# Designing a nanobody against an RNA 2',3'-cyclic phosphodiesterase

The target is an RNA 2',3'-cyclic phosphodiesterase from Acidimicrobiales, and the binder is a 124-residue nanobody.

Target sequence: MRLFVAVWPSDEVGAALVGLPRPVAPGLRWTRHDQWHVTLRFLGESDPEEAAVALADLAAQPAVAELGPVTRLLGQRIVVVPVDGLDELARTVVATTVGLGGPPEDRPFTGHLTLARAKGPVPPGTVGTPITGRFPVGEVCLVRSRTLPEGAAYETLERFSLG

Starting binder: QVQLQESGGGLVQAGGSLRLSCAASGRTFSTLDMGWFRQAPGKEREFVATVFASSGGTVYADFVKGRFTLSRDNAKNMVYLQMNSLKPEDTAVYYCGATEDYSGLDNPDNYEYWGQGTQVTVSS

Structure prediction before any mutation:
Amino acid sequence: MRLFVAVWPSDEVGAALVGLPRPVAPGLRWTRHDQWHVTLRFLGESDPEEAAVALADLAAQPAVAELGPVTRLLGQRIVVVPVDGLDELARTVVATTVGLGGPPEDRPFTGHLTLARAKGPVPPGTVGTPITGRFPVGEVCLVRSRTLPEGAAYETLERFSLG
Amino acid sequence: QVQLQESGGGLVQAGGSLRLSCAASGRTFSTLDMGWFRQAPGKEREFVATVFASSGGTVYADFVKGRFTLSRDNAKNMVYLQMNSLKPEDTAVYYCGATEDYSGLDNPDNYEYWGQGTQVTVSS
Repeated sequence: MRLFVAVWPSDEVGAALVGLPRPVAPGLRWTRHDQWHVTLRFLGESDPEEAAVALADLAAQPAVAELGPVTRLLGQRIVVVPVDGLDELARTVVATTVGLGGPPEDRPFTGHLTLARAKGPVPPGTVGTPITGRFPVGEVCLVRSRTLPEGAAYETLERFSLG
Repeated sequence: QVQLQESGGGLVQAGGSLRLSCAASGRTFSTLDMGWFRQAPGKEREFVATVFASSGGTVYADFVKGRFTLSRDNAKNMVYLQMNSLKPEDTAVYYCGATEDYSGLDNPDNYEYWGQGTQVTVSS
């Protein structure tokens, strides 16, 4: 199965994200609310049972995720909300899962939630929108990724409590 | 901006080999994760392989492990997909993609740069 480890926003933070403006532009594709997550570890093609066994031993403390303060670009074509507070959790998840799936990405972790992707230049004024929110992170999720005609589809296979 | 151009596709007999190339032009090749995807008629774009920007680490789909090798040459801004032991099921348009979002590298929806594709046809 194609797998990753992630956190999902709270219902309250999700409602705040729904309230963000989404200007329509050619080539600018906004993510759906069922796609809003913060990835901690990309696994790729992996055995879900082996991943679940490893994550059952995850020794990490609960965290508090903090959104904002504004929407911004990741690179030149990705509209995101920055998410602080997950660096240590992400580091621990990577260490716990290092022997699974593909090798870990070795660039520094940058907590973010993707709102849109553009096929060309992002229109002026698309970023810089104020957004704040905090949510408790008391679990991490093992998530299956599929590619469907309507885009990426995510299914939580198992939840792992922290603390 | 990044522009991607695939080359090296063609017609080959089953059991044969092809080497696909992806030339990247524009900014900052060294910060992009680079992937290969394929699309057969009537199917969704399917993950083949990704190579990481900094480490050169690679991730492969299960159906191509042991047959395909992905590499990158940062000095030439090139990515190469060596395809060996080709099967008729490998017939597809092959696309080079690039992204700065290290989430979901095996999902085509998560790539913001694409080439135009190169046709690979494997005959029996």

The site spans strands bearing Arg2, Thr39, Arg41, Phe42, His112, Thr114 and Arg117, along with neighboring loops, one of which carries Glu105, Asp106 and Arg107. Numbering runs sequentially along each chain, not by an antibody scheme.

None of these binders has been made or tested; all structures and binding effects are computed. Each step mutates the binder and is compared with the working design, the best so far. Mutations carry forward only where stated.

## Step 1: Asp106Phe/Asp109Glu

In CDR3, Asp106 forms a salt bridge with target Arg2 and rests against Phe42, while Asp109 contacts target Arg29, Gly151 and Ala152. My guess from the prediction is that Asp106Phe/Asp109Glu greatly weakens binding. No reliable complex emerges. Losing the salt bridge is a plausible cause, but this step cannot separate the two mutations.

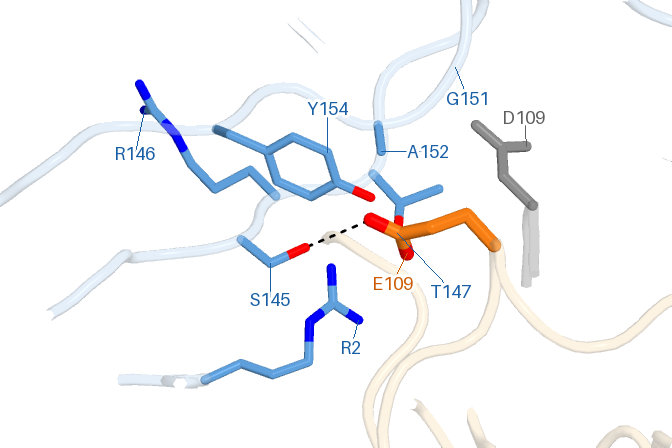
Asp109Glu with target Gly151, Ala152 and Tyr154; old side chains are gray, new ones orange and target residues blue. Here and below, any dashes link polar atoms that lie close in one sampled model; the discussion ignores those that don't recur across predictions.

## Step 2: Ser54Pro

Ser54 in CDR2 hydrogen-bonds to the target's Asp106. Swap in proline and the binder is predicted to end up much weaker. Proline still touches that aspartate but cannot donate a hydrogen bond, and binder Asp109 loses its contacts with target Gly151 and Ala152. The missing donor or a stiffer backbone may be responsible.

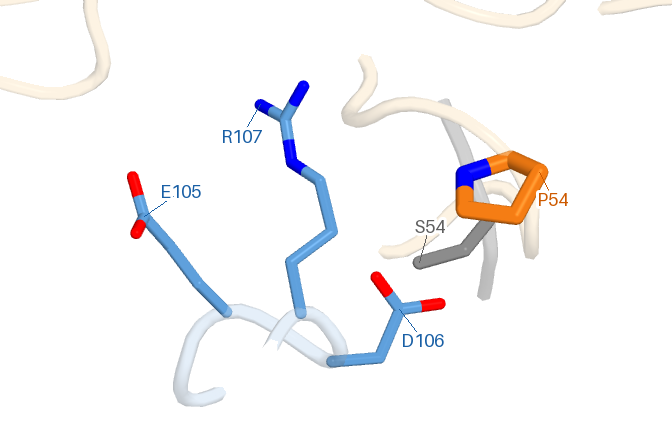
Ser54Pro with target Glu105, Asp106 and Arg107.

## Step 3: Tyr102Leu

Tyr102 in CDR3 lies against target Glu105 and Arg107 and hydrogen-bonds to the backbone of Thr110. With Tyr102Leu included, the binder is expected to fall far short of the working design. Its position on the target becomes uncertain. Leucine probably cannot replace the broad ring and the hydroxyl at its tip.

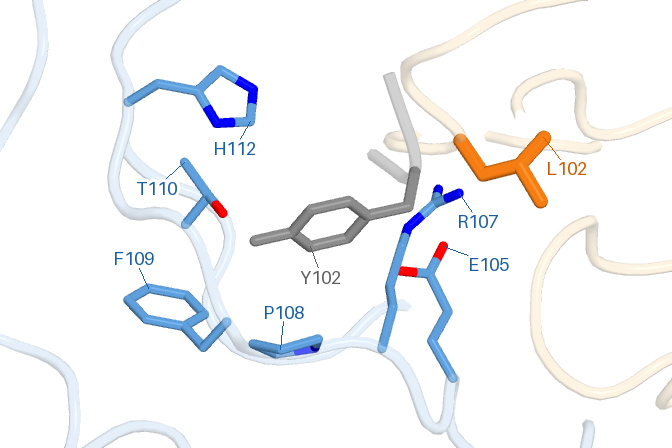
Tyr102Leu with target Glu105, Arg107, Phe109 and Thr110.

## Step 4: Ser103Thr

Ser103 in CDR3 sits against target Thr39. My guess from the modelling is that Ser103Thr leaves binding about unchanged. Threonine keeps the same contact, so its extra methyl seems to fit without adding anything useful. The working design keeps serine.

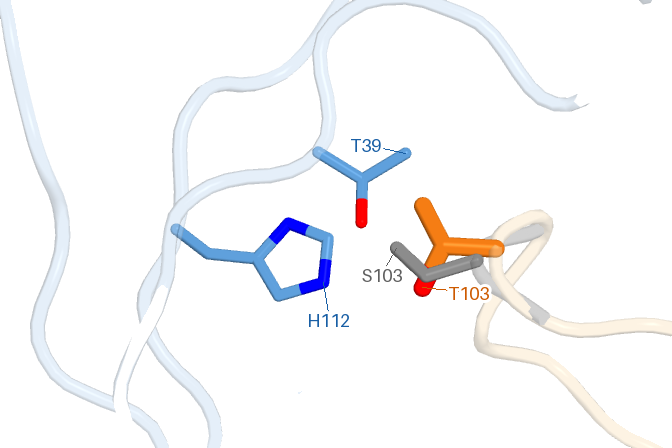
Ser103Thr with target Thr39 and His112.

## Step 5: Glu112Asp

Glu112 in CDR3 leans on target Arg77 and Ile78, and its backbone hydrogen-bonds to Arg77. Swap in aspartate and predicted binding ends up far weaker, with no dependable placement. Since the charge is preserved, glutamate's extra length probably matters here.

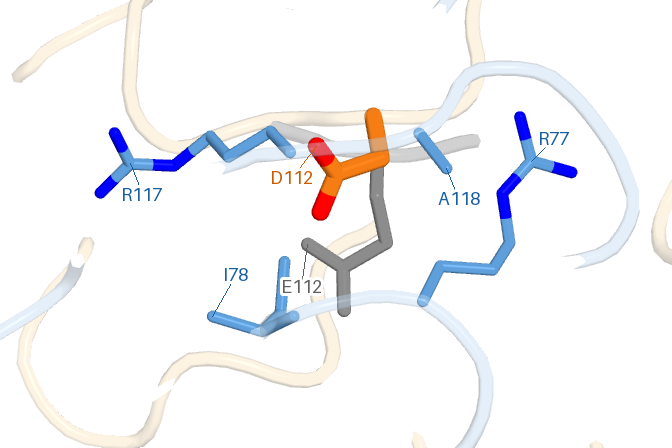
Glu112Asp with target Arg77, Ile78 and Arg117.

## Step 6: Thr31Asp

Thr31 in CDR1 only grazes target Arg107. With Thr31Asp included, the binder is expected to track the working design closely. Its backbone now hydrogen-bonds to Arg107, but the acid forms no salt bridge, which suggests a peripheral side chain. Threonine stays.

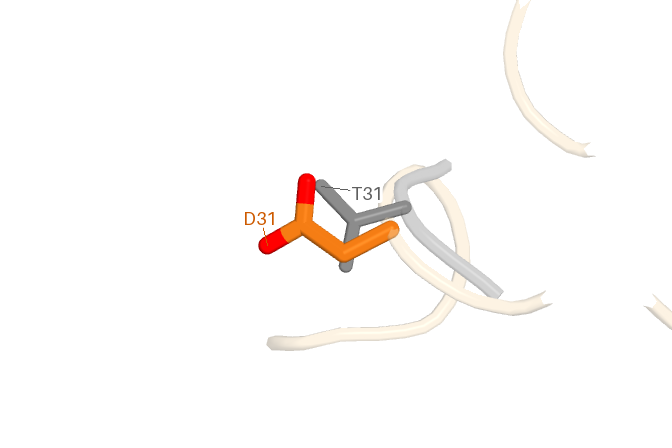
Thr31Asp, with no target residue near enough to draw.

## Step 7: Asn110Trp

Asn110 in CDR3 lies against target Arg117 and hydrogen-bonds to it through both side chain and backbone. I would guess from the prediction that Asn110Trp sharply weakens binding. The modelled complex is unreliable. Tryptophan is much bulkier and lacks the amide oxygen that can accept a bond from arginine.

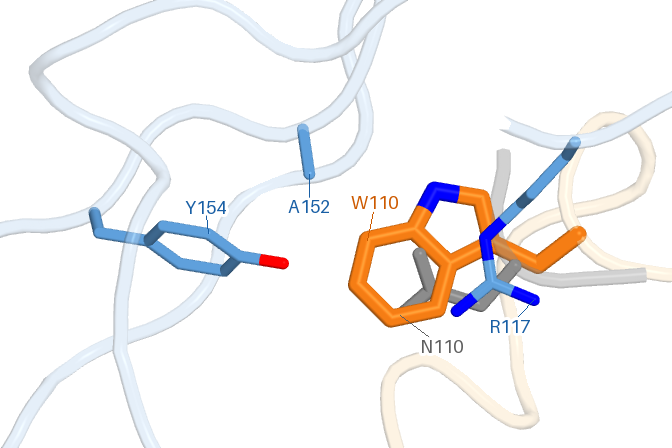
Asn110Trp with target Arg117, Ala152 and Tyr154.

## Step 8: Asn110Pro

Asn110Pro replaces the same partner of target Arg117 with a small, rigid ring. Swap it in and the binder is predicted to be much weaker, again without a trustworthy pose. Both large and small replacements fare badly, so losing the amide is a likelier shared cause than bulk.

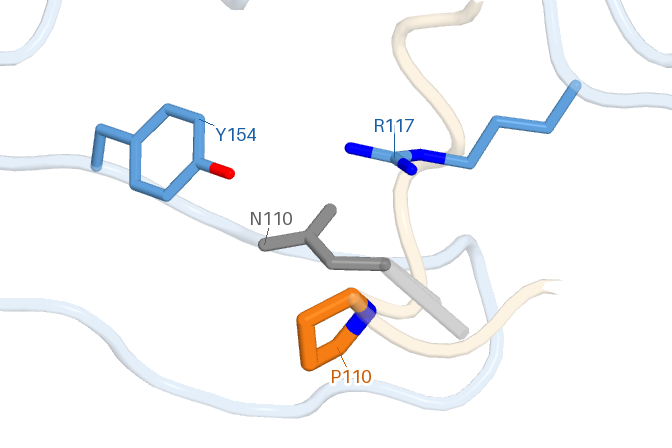
Asn110Pro, laid onto the earlier design's pose, with target Arg117 and Tyr154.

## Step 9: Asp101Arg/Asp109Asn

Asp101 in CDR3 forms a salt bridge with target Arg117, hydrogen-bonds to His112 and Thr114, and touches Leu74 and Ile78. Binder Asp109 meets target Arg29, Gly151 and Ala152. As long as Asp101Arg/Asp109Asn is included, the binder is expected to trail the working design badly. No credible complex forms. Two negative charges disappear together, so neither mutation can be singled out here.

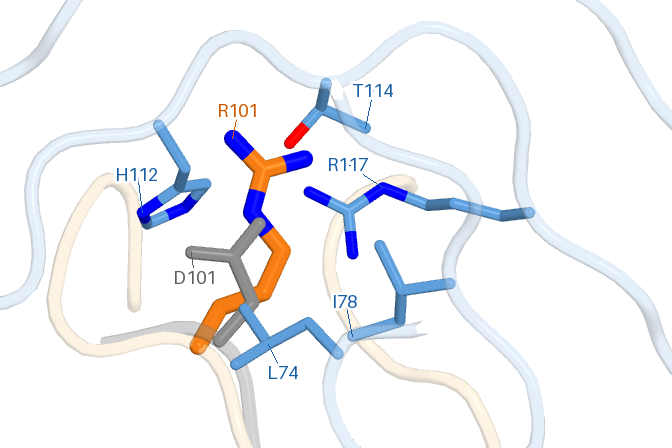
Asp101Arg, laid onto the earlier design's pose, with target His112, Thr114 and Arg117.

## Step 10: Asp101Arg

Now only Asp101, the partner of target His112, Thr114 and Arg117, changes. My guess from the computation is that Asp101Arg greatly weakens binding by itself. The pose is again uncertain, probably because a long cation replaces a compact acid beside Arg117. This could account for step 9, leaving the effect of Asp109Asn unknown.

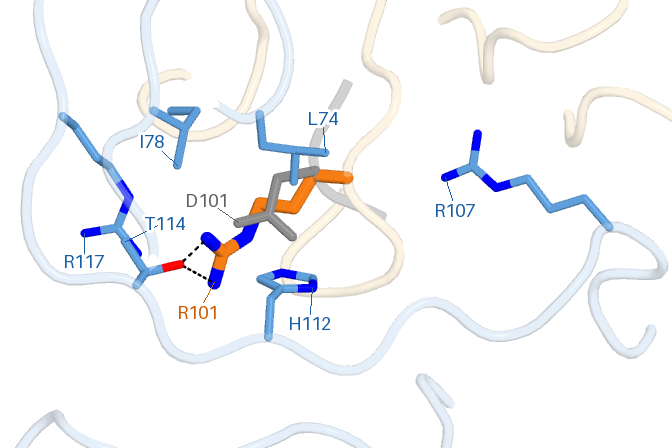
Asp101Arg with target Ile78, His112, Thr114 and Arg117.

## Step 11: Asp101Ser

Asp101Ser puts a small, neutral hydroxyl in the same polar pocket. Swap it in and predicted binding ends up far weaker, with no convincing placement. Avoiding bulk and repulsion is not enough: the pocket appears to need the carboxylate itself.

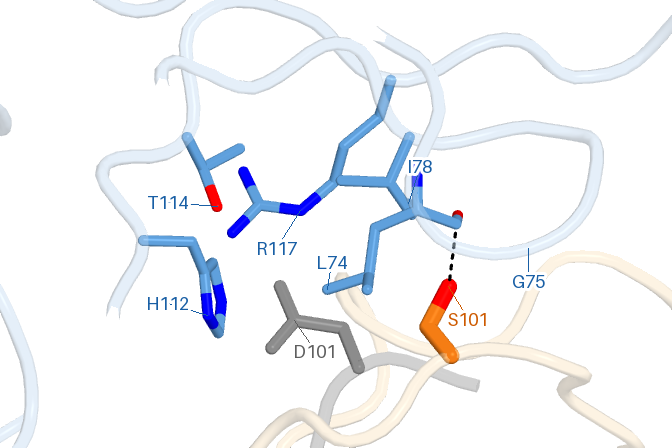
Asp101Ser with target His112, Thr114 and Arg117.

## Step 12: Asp106Lys

The binder's Asp106 pairs with target Arg2 beside Phe42. With Asp106Lys included, the binder is expected to underperform the working design by a wide margin. It cannot be placed reliably. Lysine, like phenylalanine in step 1, removes the salt bridge, and it probably also repels Arg2.

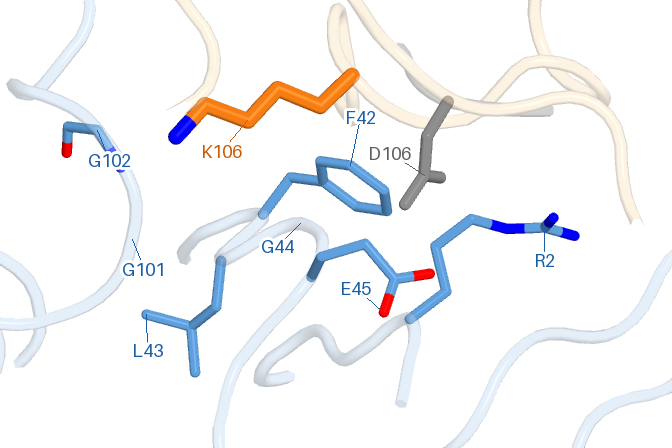
Asp106Lys with target Arg2, Phe42 and Glu45.

## Step 13: Val59Tyr

Val59 in CDR2 touches only target Phe42. My guess from the prediction is that Val59Tyr greatly strengthens binding, and it enters the working design.

Tyrosine spreads across target Phe42, Leu43, Gly44, Gly102 and Pro103. It hydrogen-bonds to Arg41 and to the backbones of Phe42, Gly102 and Pro103, while binder Phe52 shifts from Pro103 to Phe42. A ring with a polar tip seems to suit this mixture of hydrophobic surface and exposed backbone, most of which valine cannot reach.

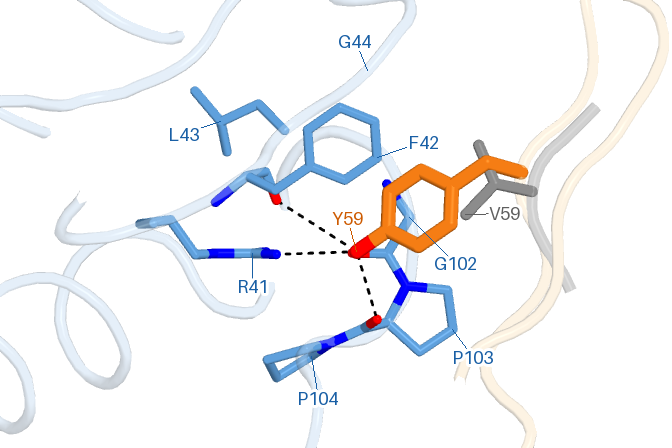
Val59Tyr with target Arg41, Phe42, Gly102 and Pro103.

## Step 14: Tyr59Pro/Gly104Tyr

Binder Tyr59 holds the patch just described, and Gly104 in CDR3 only brushes target Phe42. Swap in Tyr59Pro/Gly104Tyr and the binder is predicted to end up much weaker. No dependable complex results. Proline cannot reproduce tyrosine's contacts, and a ring at position 104 may crowd CDR3; either could be responsible.

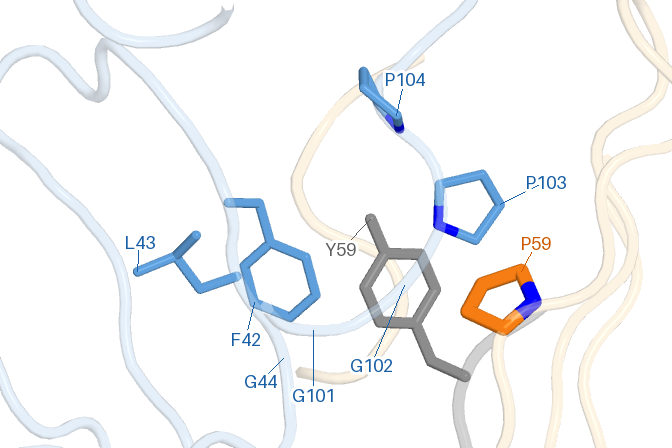
Tyr59Pro with target Phe42, Leu43, Gly102 and Pro103.

## Step 15: Ala53Pro

Ala53 in CDR2 makes only glancing contact with target Glu105 and Arg107. As long as Ala53Pro is included, the binder is expected to outbind the working design, so the mutation is kept.

Proline settles against both residues, and binder Tyr59 gains contact with target Gly101, although a few contacts elsewhere lapse. The ring probably fills spare room and may steady the loop. Unlike proline in step 2, it sacrifices no side-chain hydrogen bond.

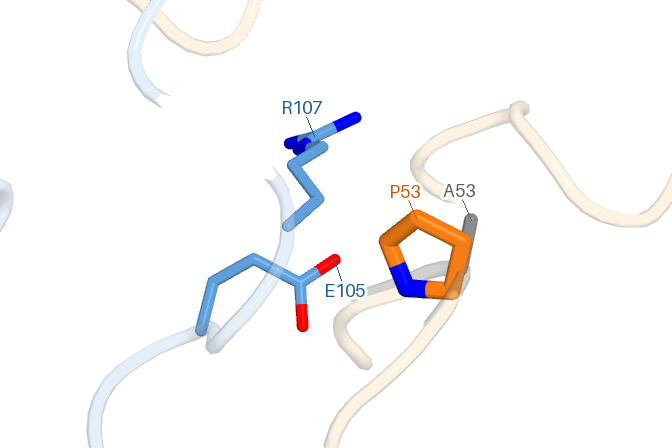
Ala53Pro with target Glu105 and Arg107.

## Step 16: Asp33Tyr/Asp109Glu

Asp33 in CDR1 forms a salt bridge with target Arg107. Binder Asp109 at this stage has only its backbone hydrogen bond to target Arg29. I would guess from the modelling that Asp33Tyr/Asp109Glu strengthens binding, and both mutations carry forward.

Tyr33 hydrogen-bonds to Arg107 and removes an acid that started out close to target Glu105. Glu109 gives up Arg29 but hydrogen-bonds to target Gln35 and the Ala152 backbone, and lies against Gly151 and Ala152. Relieved repulsion and longer reach are both plausible, and the credit cannot be divided. Since Glu109 is tolerated here, Asp106Phe becomes the likelier culprit in step 1.

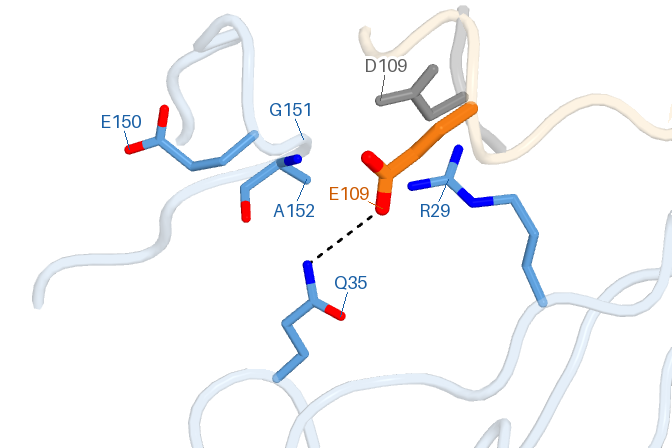
Asp109Glu with target Arg29, Gln35, Gly151 and Ala152.

## Step 17: Ser55Lys

Ser55 in CDR2 hydrogen-bonds to target Glu105 and the Pro104 backbone, while its own backbone bonds to Glu105 and Asp106. Swap in lysine and predicted binding ends up weaker, so serine stays.

Lys55 keeps only contact and a backbone bond with target Asp106, and forms no salt bridge. Binder Pro53 and Ser54 also lose their hold on Glu105, although Tyr33 gains one. A short hydroxyl seems to fit this acidic loop better than a long cation.

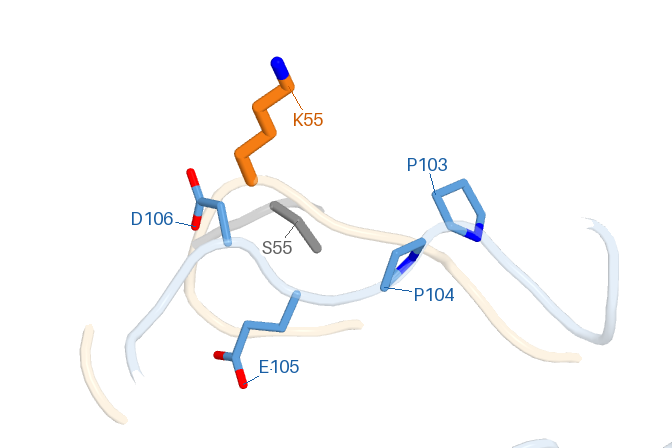
Ser55Lys with target Pro104, Glu105 and Asp106.

## The final design

The best design comes from step 16 and carries Asp33Tyr/Ala53Pro/Val59Tyr/Asp109Glu. Its interface is modelled with confidence, and it is predicted to bind far better than the starting binder.

Final binder: QVQLQESGGGLVQAGGSLRLSCAASGRTFSTLYMGWFRQAPGKEREFVATVFPSSGGTYYADFVKGRFTLSRDNAKNMVYLQMNSLKPEDTAVYYCGATEDYSGLDNPENYEYWGQGTQVTVSS

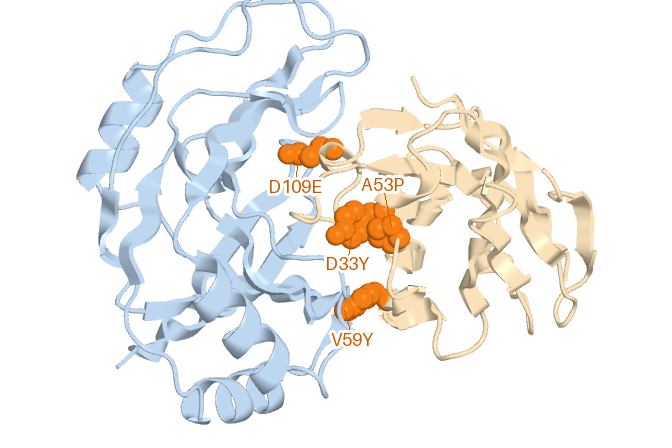
The final complex, with the target pale blue, the binder pale orange and the side chains that differ from the start as orange spheres.

## What this target wants

The predictions favor keeping the binder's CDR3 anchors: Asp101 against target His112, Thr114 and Arg117, Asp106 against target Arg2, and the Asn110 amide against target Arg117. They also favor an aromatic ring with a hydroxyl at binder position 102 and glutamate's full length at 112. Binder positions 31 and 103 tolerate the modest substitutions tried.

The clearest predicted gains lie in CDR2, where tyrosine at 59 covers the surface around target Phe42 and proline at 53 fits against target Glu105 and Arg107. Small hydrogen-bonding serines suit binder positions 54 and 55. Tyr33 and Glu109 are favored as a pair.

The predictions argue against removing or reversing the charges at binder positions 101 and 106, replacing Asn110 with tryptophan or proline, and giving up CDR2's serine hydrogen bonds for proline or lysine.